Nanobody variants against a Bradyrhizobium DUF1059 protein

A lone tryptophan sits on a short helix in the target, a DUF1059 domain-containing protein from Bradyrhizobium. The site around it takes in a longer helix and an exposed strand edge. All structures and binding outcomes here are model predictions, and experiments might show something different.

Target sequence: MPSFKVRFIKTVCDDTGGEHRACQAAFKVDAASLSAAAQQAETHFCRQKSVSDWTTYADVLELRTLPA

Starting nanobody sequence: DVQLVESGGGLVQPGGSLRLSCAASGFIFGDYVMSWFRQAPGKEREFIGAIIGGDTGPYYAVSEKGRFTISRDNSKNTLYLQMNSLRPEDTAVYYCAALSGLSISPKPRYYDYWGQGTLVTVSS

A model of the two together, with the target as the first chain:
């Protein structure tokens, strides 16, 4: 089964109007597809943050396929 | 020149169905996450879902109730949205959008390209 790295990223502004990408969480997930990996990671993130919707704490869900 | 062109919008009665299409050109379709958004009058653009290039499974917004299906046909450079059991609350302009790489966002500002939108009106 393929492995993926899934990162939940929030863009935050500093006082000068600059934007920074802050990683809120990252997960290694074994899944059959990219969309399945995203769904599994979303479940983990929501449980970790005690929310029903990951977009409460993040703006972007990034995936990366991990080497075998 | 990048173009995303939505079609298939129109007037439909409650309980009806519509299939929207988004024809893409000017970029490598399979390298992009393709997404559907909608914007109801007086509201911000709302994420519906996305489908990752090279993947067969769509990813839907948490709020999606299972009435919509997203698919893509990479051989035709076309993204689809099948909408069933339509309600008046689904009345909106529907947009397709493209984001390079393997990233999904419900935030419109992250997307590289946008279509002009197609109007769906659900009314008796």

Numbering is sequential along each chain, with no antibody scheme applied. Substitutions are always in the binder, and target residues are labelled as such. At the start, the binder's CDR2 lies against the longer helix, from target L34 to E42. Its CDR3 pairs with the backbone of target L61 and L63 and rests P106 on the tryptophan, target W54. Each variant is built on and compared with the working design, the best one so far.

Y59K is worth a look because it sharply impairs predicted binding. The CDR2 tyrosine lies against target A38, Q39 and E42 and hydrogen bonds to target E42 and W54, whereas the lysine finds no steady partner. Binder D55 also loses its hold on the backbone of target L34 and S35. Binder Y60 picks up target E42, but in this background the loop appears to loosen overall. The starting design stays.

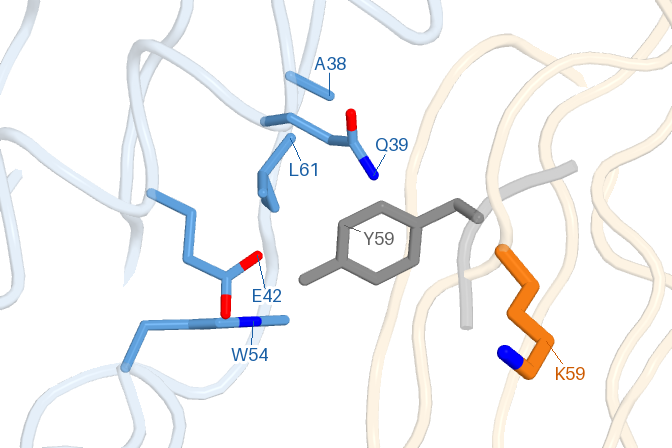
Y59K beside target A38, Q39, E42 and W54, with the old side chain gray, the new one orange and target residues blue. Each close-up shows one of several predicted models, with close polar atoms joined by dashes; the text follows the consensus of the predictions, so the two can differ.

The predicted affinity conferred by I104R/S105R/K107R falls far below that of the working design. Beforehand, these CDR3 positions bond to the backbone of target L61 and D59 and form a salt bridge with the latter. The variant cannot be placed reliably on the target. A cluster of bulky positive side chains may disrupt the strand pairing, although no single arginine can be blamed.

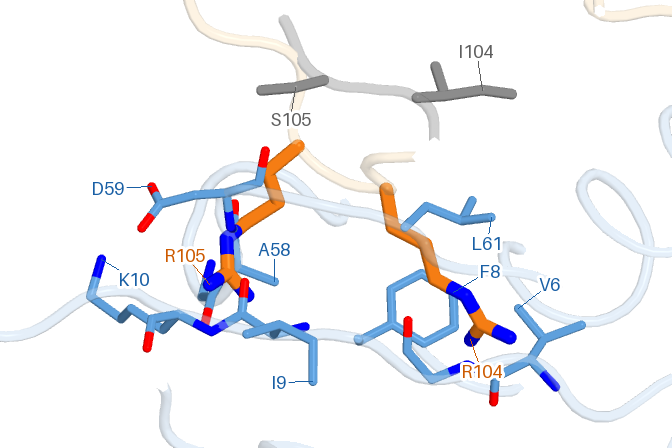
I104R and S105R, overlaid on the earlier design's pose, near target V6 to K10, D59 and L61.

For L102F/I104D/P106L, predicted affinity is flagged as steeply down. In the working design, binder L102 nestles against target L34 and L63, binder I104 pairs with target L61, and binder P106 covers target W54 and T55. No dependable pose emerges to compare with these contacts. Plausible costs include placing a charge near leucines and losing the proline's restraint on CDR3.

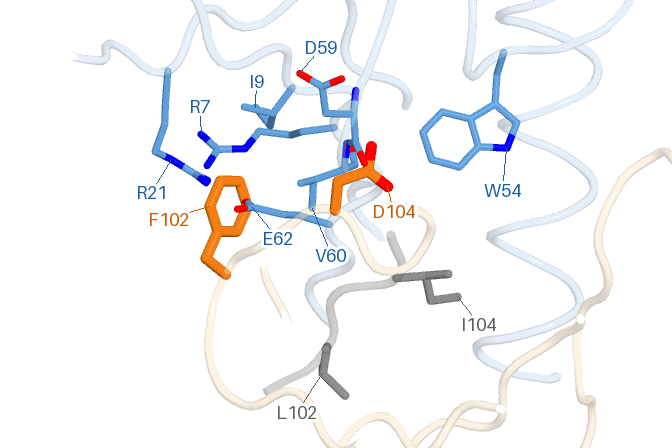
L102F and I104D, overlaid on the earlier design's pose, near target W54, D59, V60 and E62.

Following S103N/I104L/Y110M, the modelled complex is more stable. In CDR3, N103 settles against target V60, which the serine only grazes. Binder L104 keeps the backbone bond to target L61 and adds nonpolar contact with it. Binder M110 stays against target D59 but gives up the tyrosine's contact with target V60 and hydrogen bond to target T11. Elsewhere, binder K107 gains a bond to the backbone of target T55, while binder Y59 loses its bond to target W54. A closer fit along the strand may explain the gain. All three substitutions enter the working design.

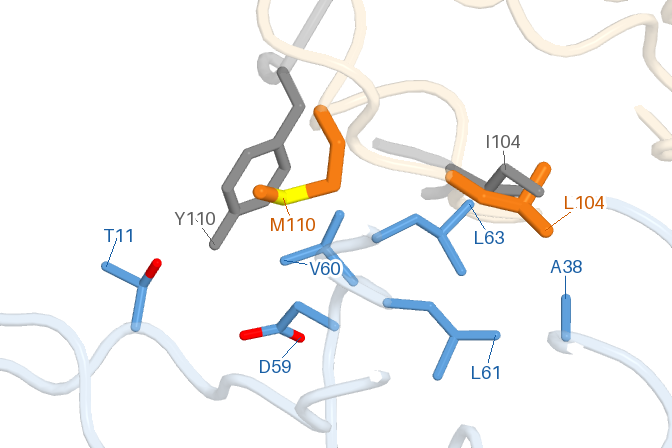
I104L and Y110M with target T11, D59, V60, L61 and L63.

G53A/N103S/M110I merits a look because it greatly weakens predicted binding. Binder S103 slips back from target V60, and binder I110 only brushes target D59. In CDR2, position 53 hardly reaches target L34 as either glycine or alanine. Thinner CDR3 packing is a possible cause, as is the loss of glycine's backbone freedom. The set is dropped.

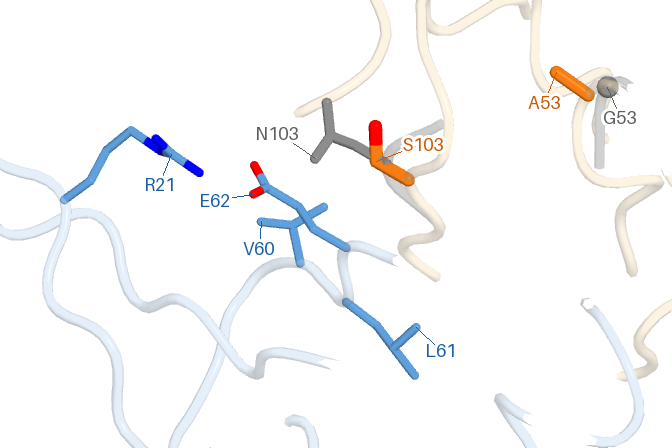
N103S and G53A with target R21, V60, L61 and E62.

With N103S alone, computed affinity trails that of the working design. The shorter side chain again gives up its packing on target V60, and binder D55 loses contact with target S33. Asparagine is therefore preferred in this background and stays. The loss is smaller than in the previous variant, suggesting that G53A, M110I or both add a cost there.

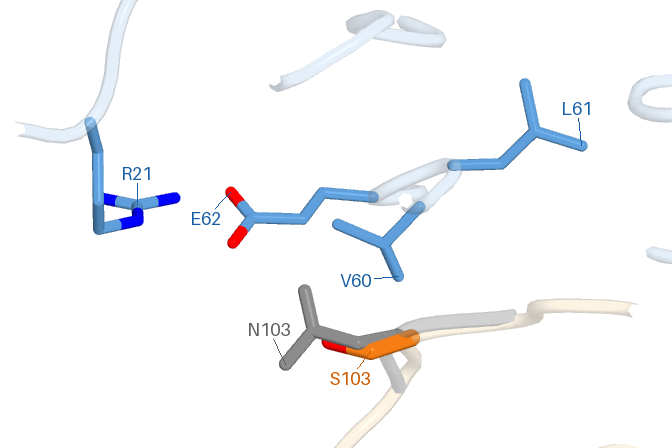
N103S with target R21, V60, L61 and E62.

G53M/S105H/R109K registers a large drop in predicted affinity. In the working design, binder G53 skims target L34, binder S105 bonds to the backbone of target D59 and touches target V60, and binder R109 now forms a salt bridge with target D59. The variant's placement is too uncertain to read contacts from. Larger side chains at 53 and 105 may crowd the loops, but the three effects cannot be separated.

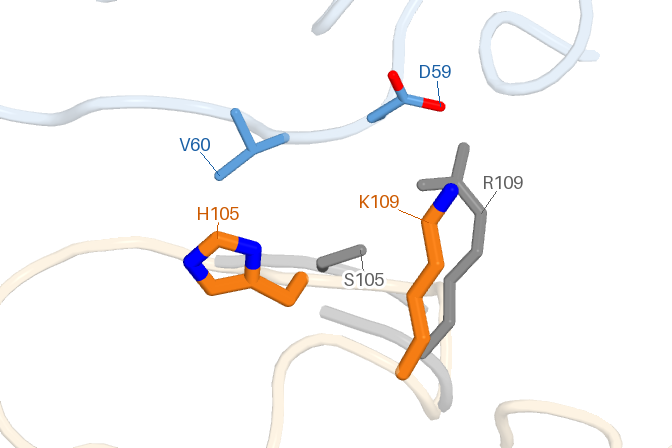
S105H and R109K beside target D59 and V60.

After G57N/Y59K/N103S, the complex is predicted to be more stable. Binder K59 trades the tyrosine's broad contact with the helix for a salt bridge to target E42 and a hydrogen bond to target Q39, a natural role for an amine beside an acid and an amide. Binder N57 keeps the glycine's backbone bond to target S35, while binder S103 loses packing on target V60. Y59K and N103S each fare poorly alone in earlier backgrounds, so context evidently matters, perhaps through N57 shaping CDR2. This variant becomes the working design.

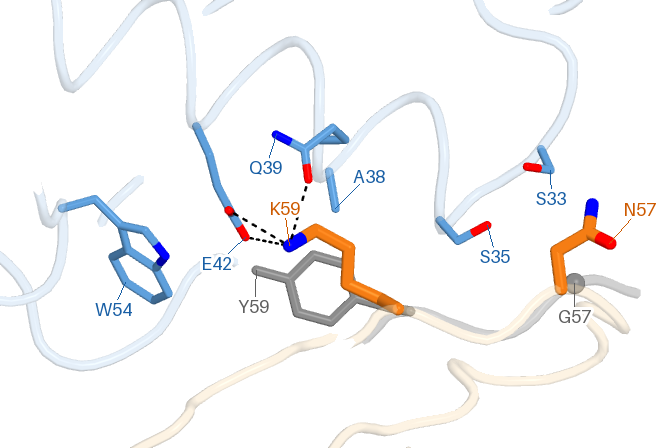
Y59K and G57N with target S33, S35, A38, Q39 and E42.

V33T deserves a look because it improves predicted binding. Neither side chain at this CDR1 position makes lasting contact with the target. Elsewhere, binder S103 gains packing on target E62, and binder D55 loses a bond to the backbone of target L34. The contacts do not clearly explain the gain, which may be an indirect effect on neighbouring loops. T33 is carried forward.

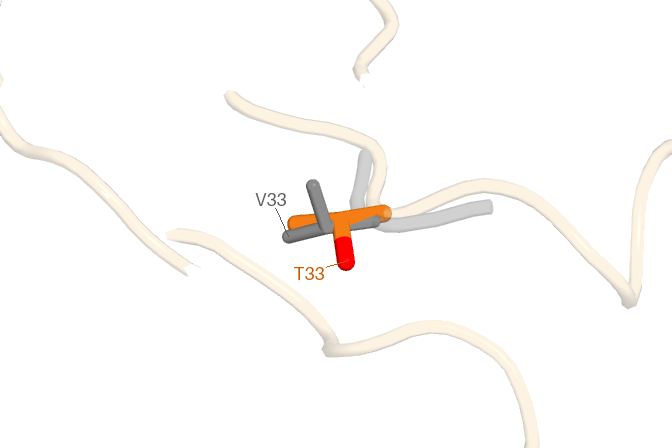
V33T, with no target residue near enough to be drawn.

The expected affinity of I52D/D55G/L104I lags far behind that of the working design. Binder I52 touches both target L34 and L63, while the aspartate reaches only the former. Glycine at 55 removes the hydrogen bonds to the side chain and backbone of target S35. Binder I104 preserves strand pairing, and binder N57 gains contacts at target L34 and S35, evidently without compensating. A charge on the leucine patch and the missing D55 bonds are both plausible costs.

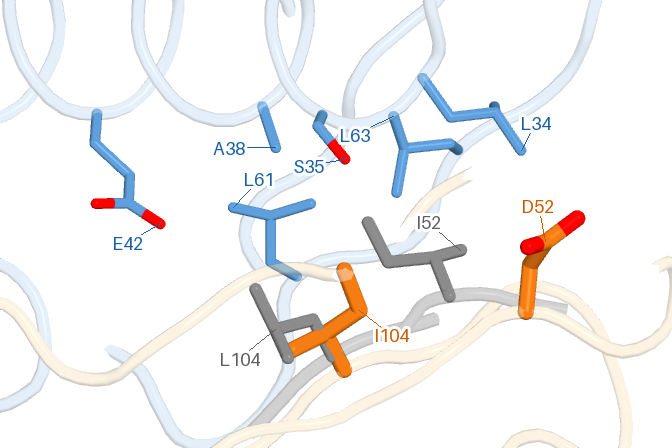
L104I and I52D with target L34, S35, L61 and L63.

For G54N/L104P/K107Q, the predicted affinity flag points sharply down, and no trustworthy pose is found. Proline lacks the backbone NH used in strand pairing, so it could break the link between binder position 104 and target L61. Glutamine cannot reproduce the salt bridge from binder K107 to target D59. Binder G54 scarcely meets target L34 but may matter to the CDR2 turn. Any of these could contribute.

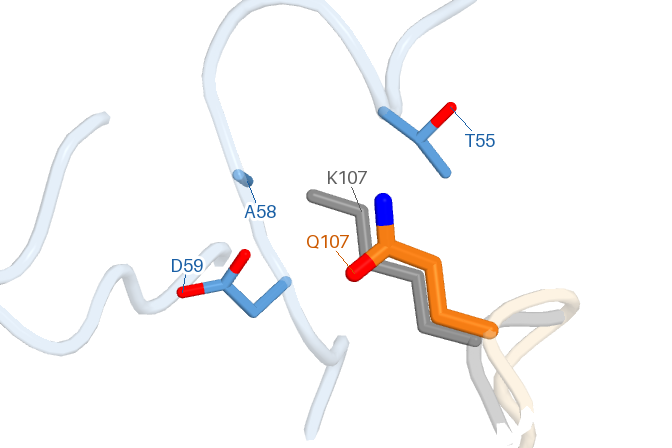
K107Q, overlaid on the earlier design's pose, with target T55, A58 and D59.

Following N57G, the modelled complex is less stable. In the current working design the asparagine only grazes target S33 and S35, and the glycine makes no persistent contact. So little is lost directly that an effect on CDR2 shape or flexibility seems more likely. This reversal isolates a benefit from N57, which stays.

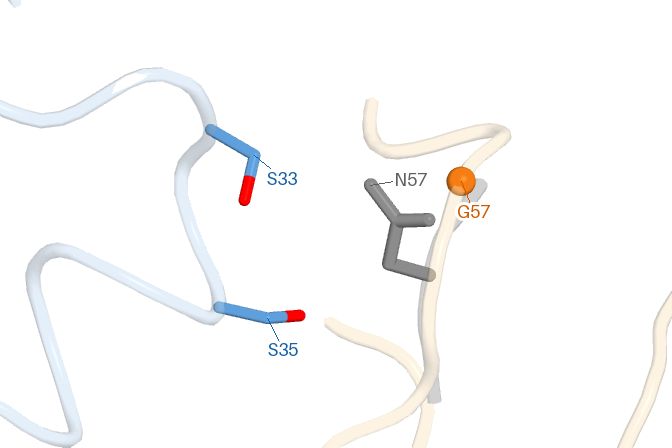
N57G beside target S33 and S35.

K59T is worth noting because it leaves predicted binding about where it is. The lysine lies on target A38 and Q39, hydrogen bonds to the latter and forms a salt bridge with target E42, and threonine keeps none of this. Perhaps those polar contacts repay little more than the cost of displacing water and fixing a long side chain in place. The working design retains K59.

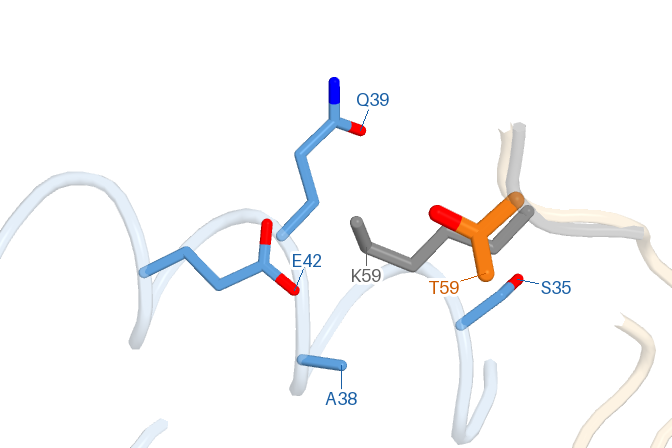
K59T with target S35, A38, Q39 and E42.

The computed affinity conferred by D55V/K59H/K107H is far below that of the working design. Binder V55 still touches target L34 but cannot supply the aspartate's hydrogen bonds to target S35. The histidines preserve the lysines' packing and make hydrogen bonds, yet the salt bridges to target E42 and D59 disappear, as expected for mostly neutral side chains. Since K59T sheds the first bridge at no clear cost, suspicion leans toward positions 55 and 107, though neither is isolated.

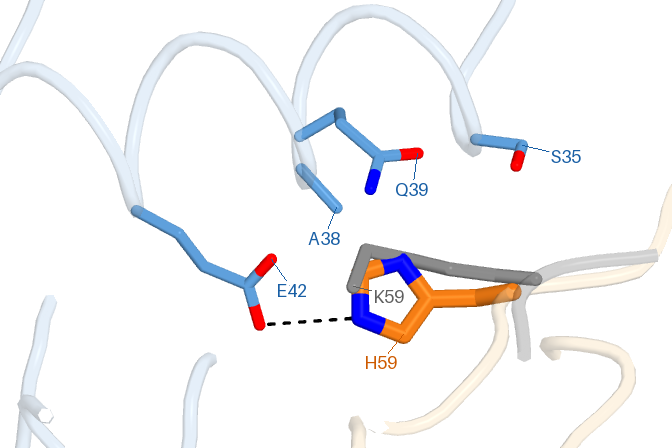
K59H with target S35, A38, Q39 and E42.

For L104I, predicted affinity reads essentially flat. Both isomers make the backbone bond to target L61 and rest against that residue, so they appear interchangeable here. This also cautions against crediting the earlier S103N/I104L/Y110M gain to leucine alone. L104 stays.

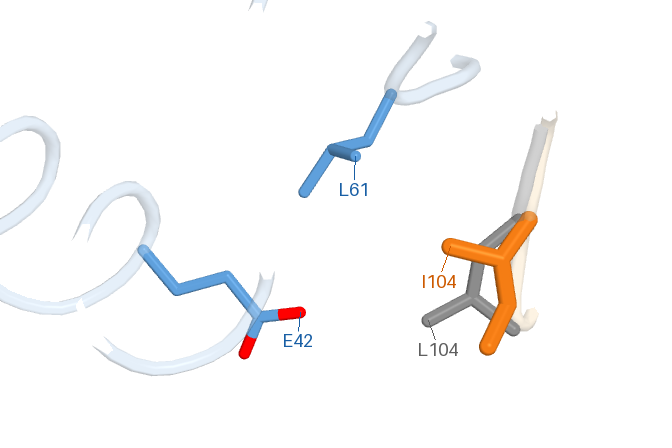
L104I beside target E42 and L61.

With I52V/K59F/L104F, the predicted complex is much less stable. The shorter binder V52 keeps target L34 but no longer reaches target L63. Binder F59 lies on target Q39 and E42 without the lysine's polar bonds. Binder F104 maintains strand pairing and extends to target W54, yet this added contact does not rescue the set. Poorer coverage of the leucine patch or strain from the rings could be responsible.

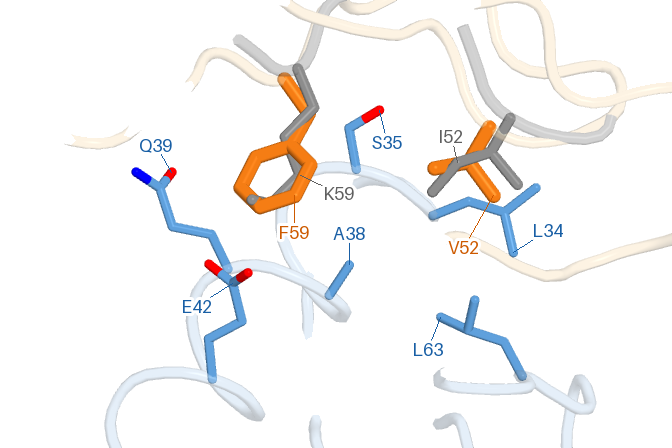
K59F and I52V with target L34, Q39, E42 and L63.

D55W/L104V/R109N is worth a look because it severely impairs modelled binding. Binder W55 touches target L34 but loses the bonds to target S35, and binder N109 gives up the salt bridge to target D59. Binder V104 keeps the leucine's contacts with target L61, while binder K59 and S103 lose target Q39 and E62, respectively. Losing polar anchors on both loops is a reasonable explanation, and the working design is unchanged.

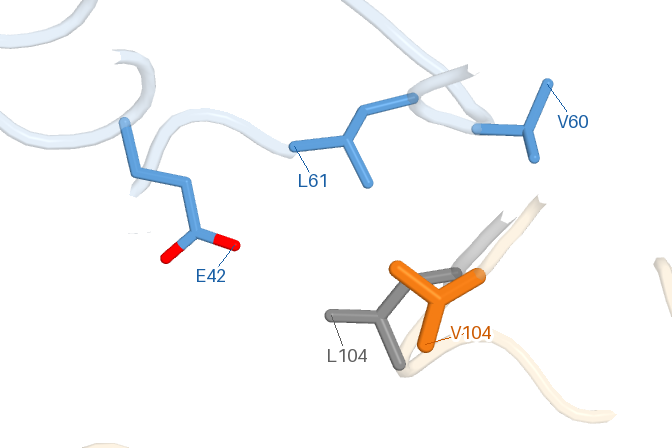
L104V with target E42, V60 and L61.

The best design overall carries V33T/G57N/Y59K/I104L/Y110M relative to the start, with position 103 back at serine. Its predicted binding is far better than that of the starting nanobody, and its interface is modelled with confidence.

Final sequence: DVQLVESGGGLVQPGGSLRLSCAASGFIFGDYTMSWFRQAPGKEREFIGAIIGGDTNPKYAVSEKGRFTISRDNSKNTLYLQMNSLRPEDTAVYYCAALSGLSLSPKPRMYDYWGQGTLVTVSS

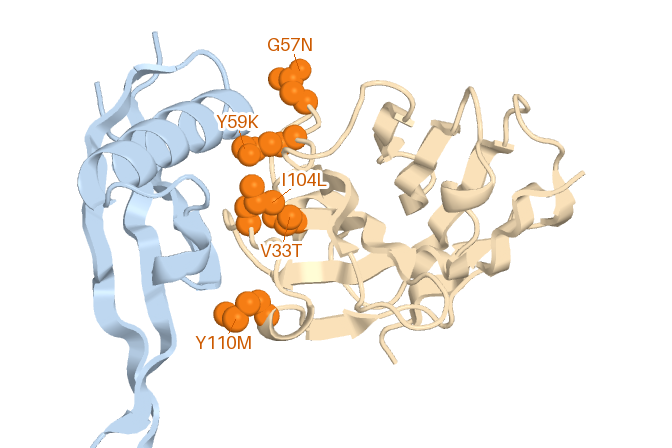
The whole final complex, with the target pale blue, the binder pale orange and the side chains that differ from the start as orange spheres.

The predictions favor a binder that holds both the target's strand edge and the start of its longer helix. Along the strand, binder L102, L104 and S105 hydrogen bond to the backbone of target L63, L61 and D59, respectively, and leucine or isoleucine serves about equally at 104. Binder P106 covers target W54 and T55. Positive side chains at binder 107 and 109 meet target D59, with binder M110 packed alongside. At the helix, the favored arrangement has an aliphatic binder I52 joining L102 on target L34 and L63, and a hydrogen bond acceptor, binder D55, at target S35. Most of these preferences are inferred from grouped substitutions.

Single substitutions support threonine over valine at binder 33 and asparagine over glycine at 57, although neither makes much direct contact. Binder position 59 depends on its surroundings: tyrosine far outranks lysine at the start, while lysine and threonine are comparable in the final background. The predictions disfavor combinations that put charge on the target's leucines, strip the bonds to target S35 or the salt bridges to target D59, or bring proline or bulky charged residues into the paired stretch of CDR3.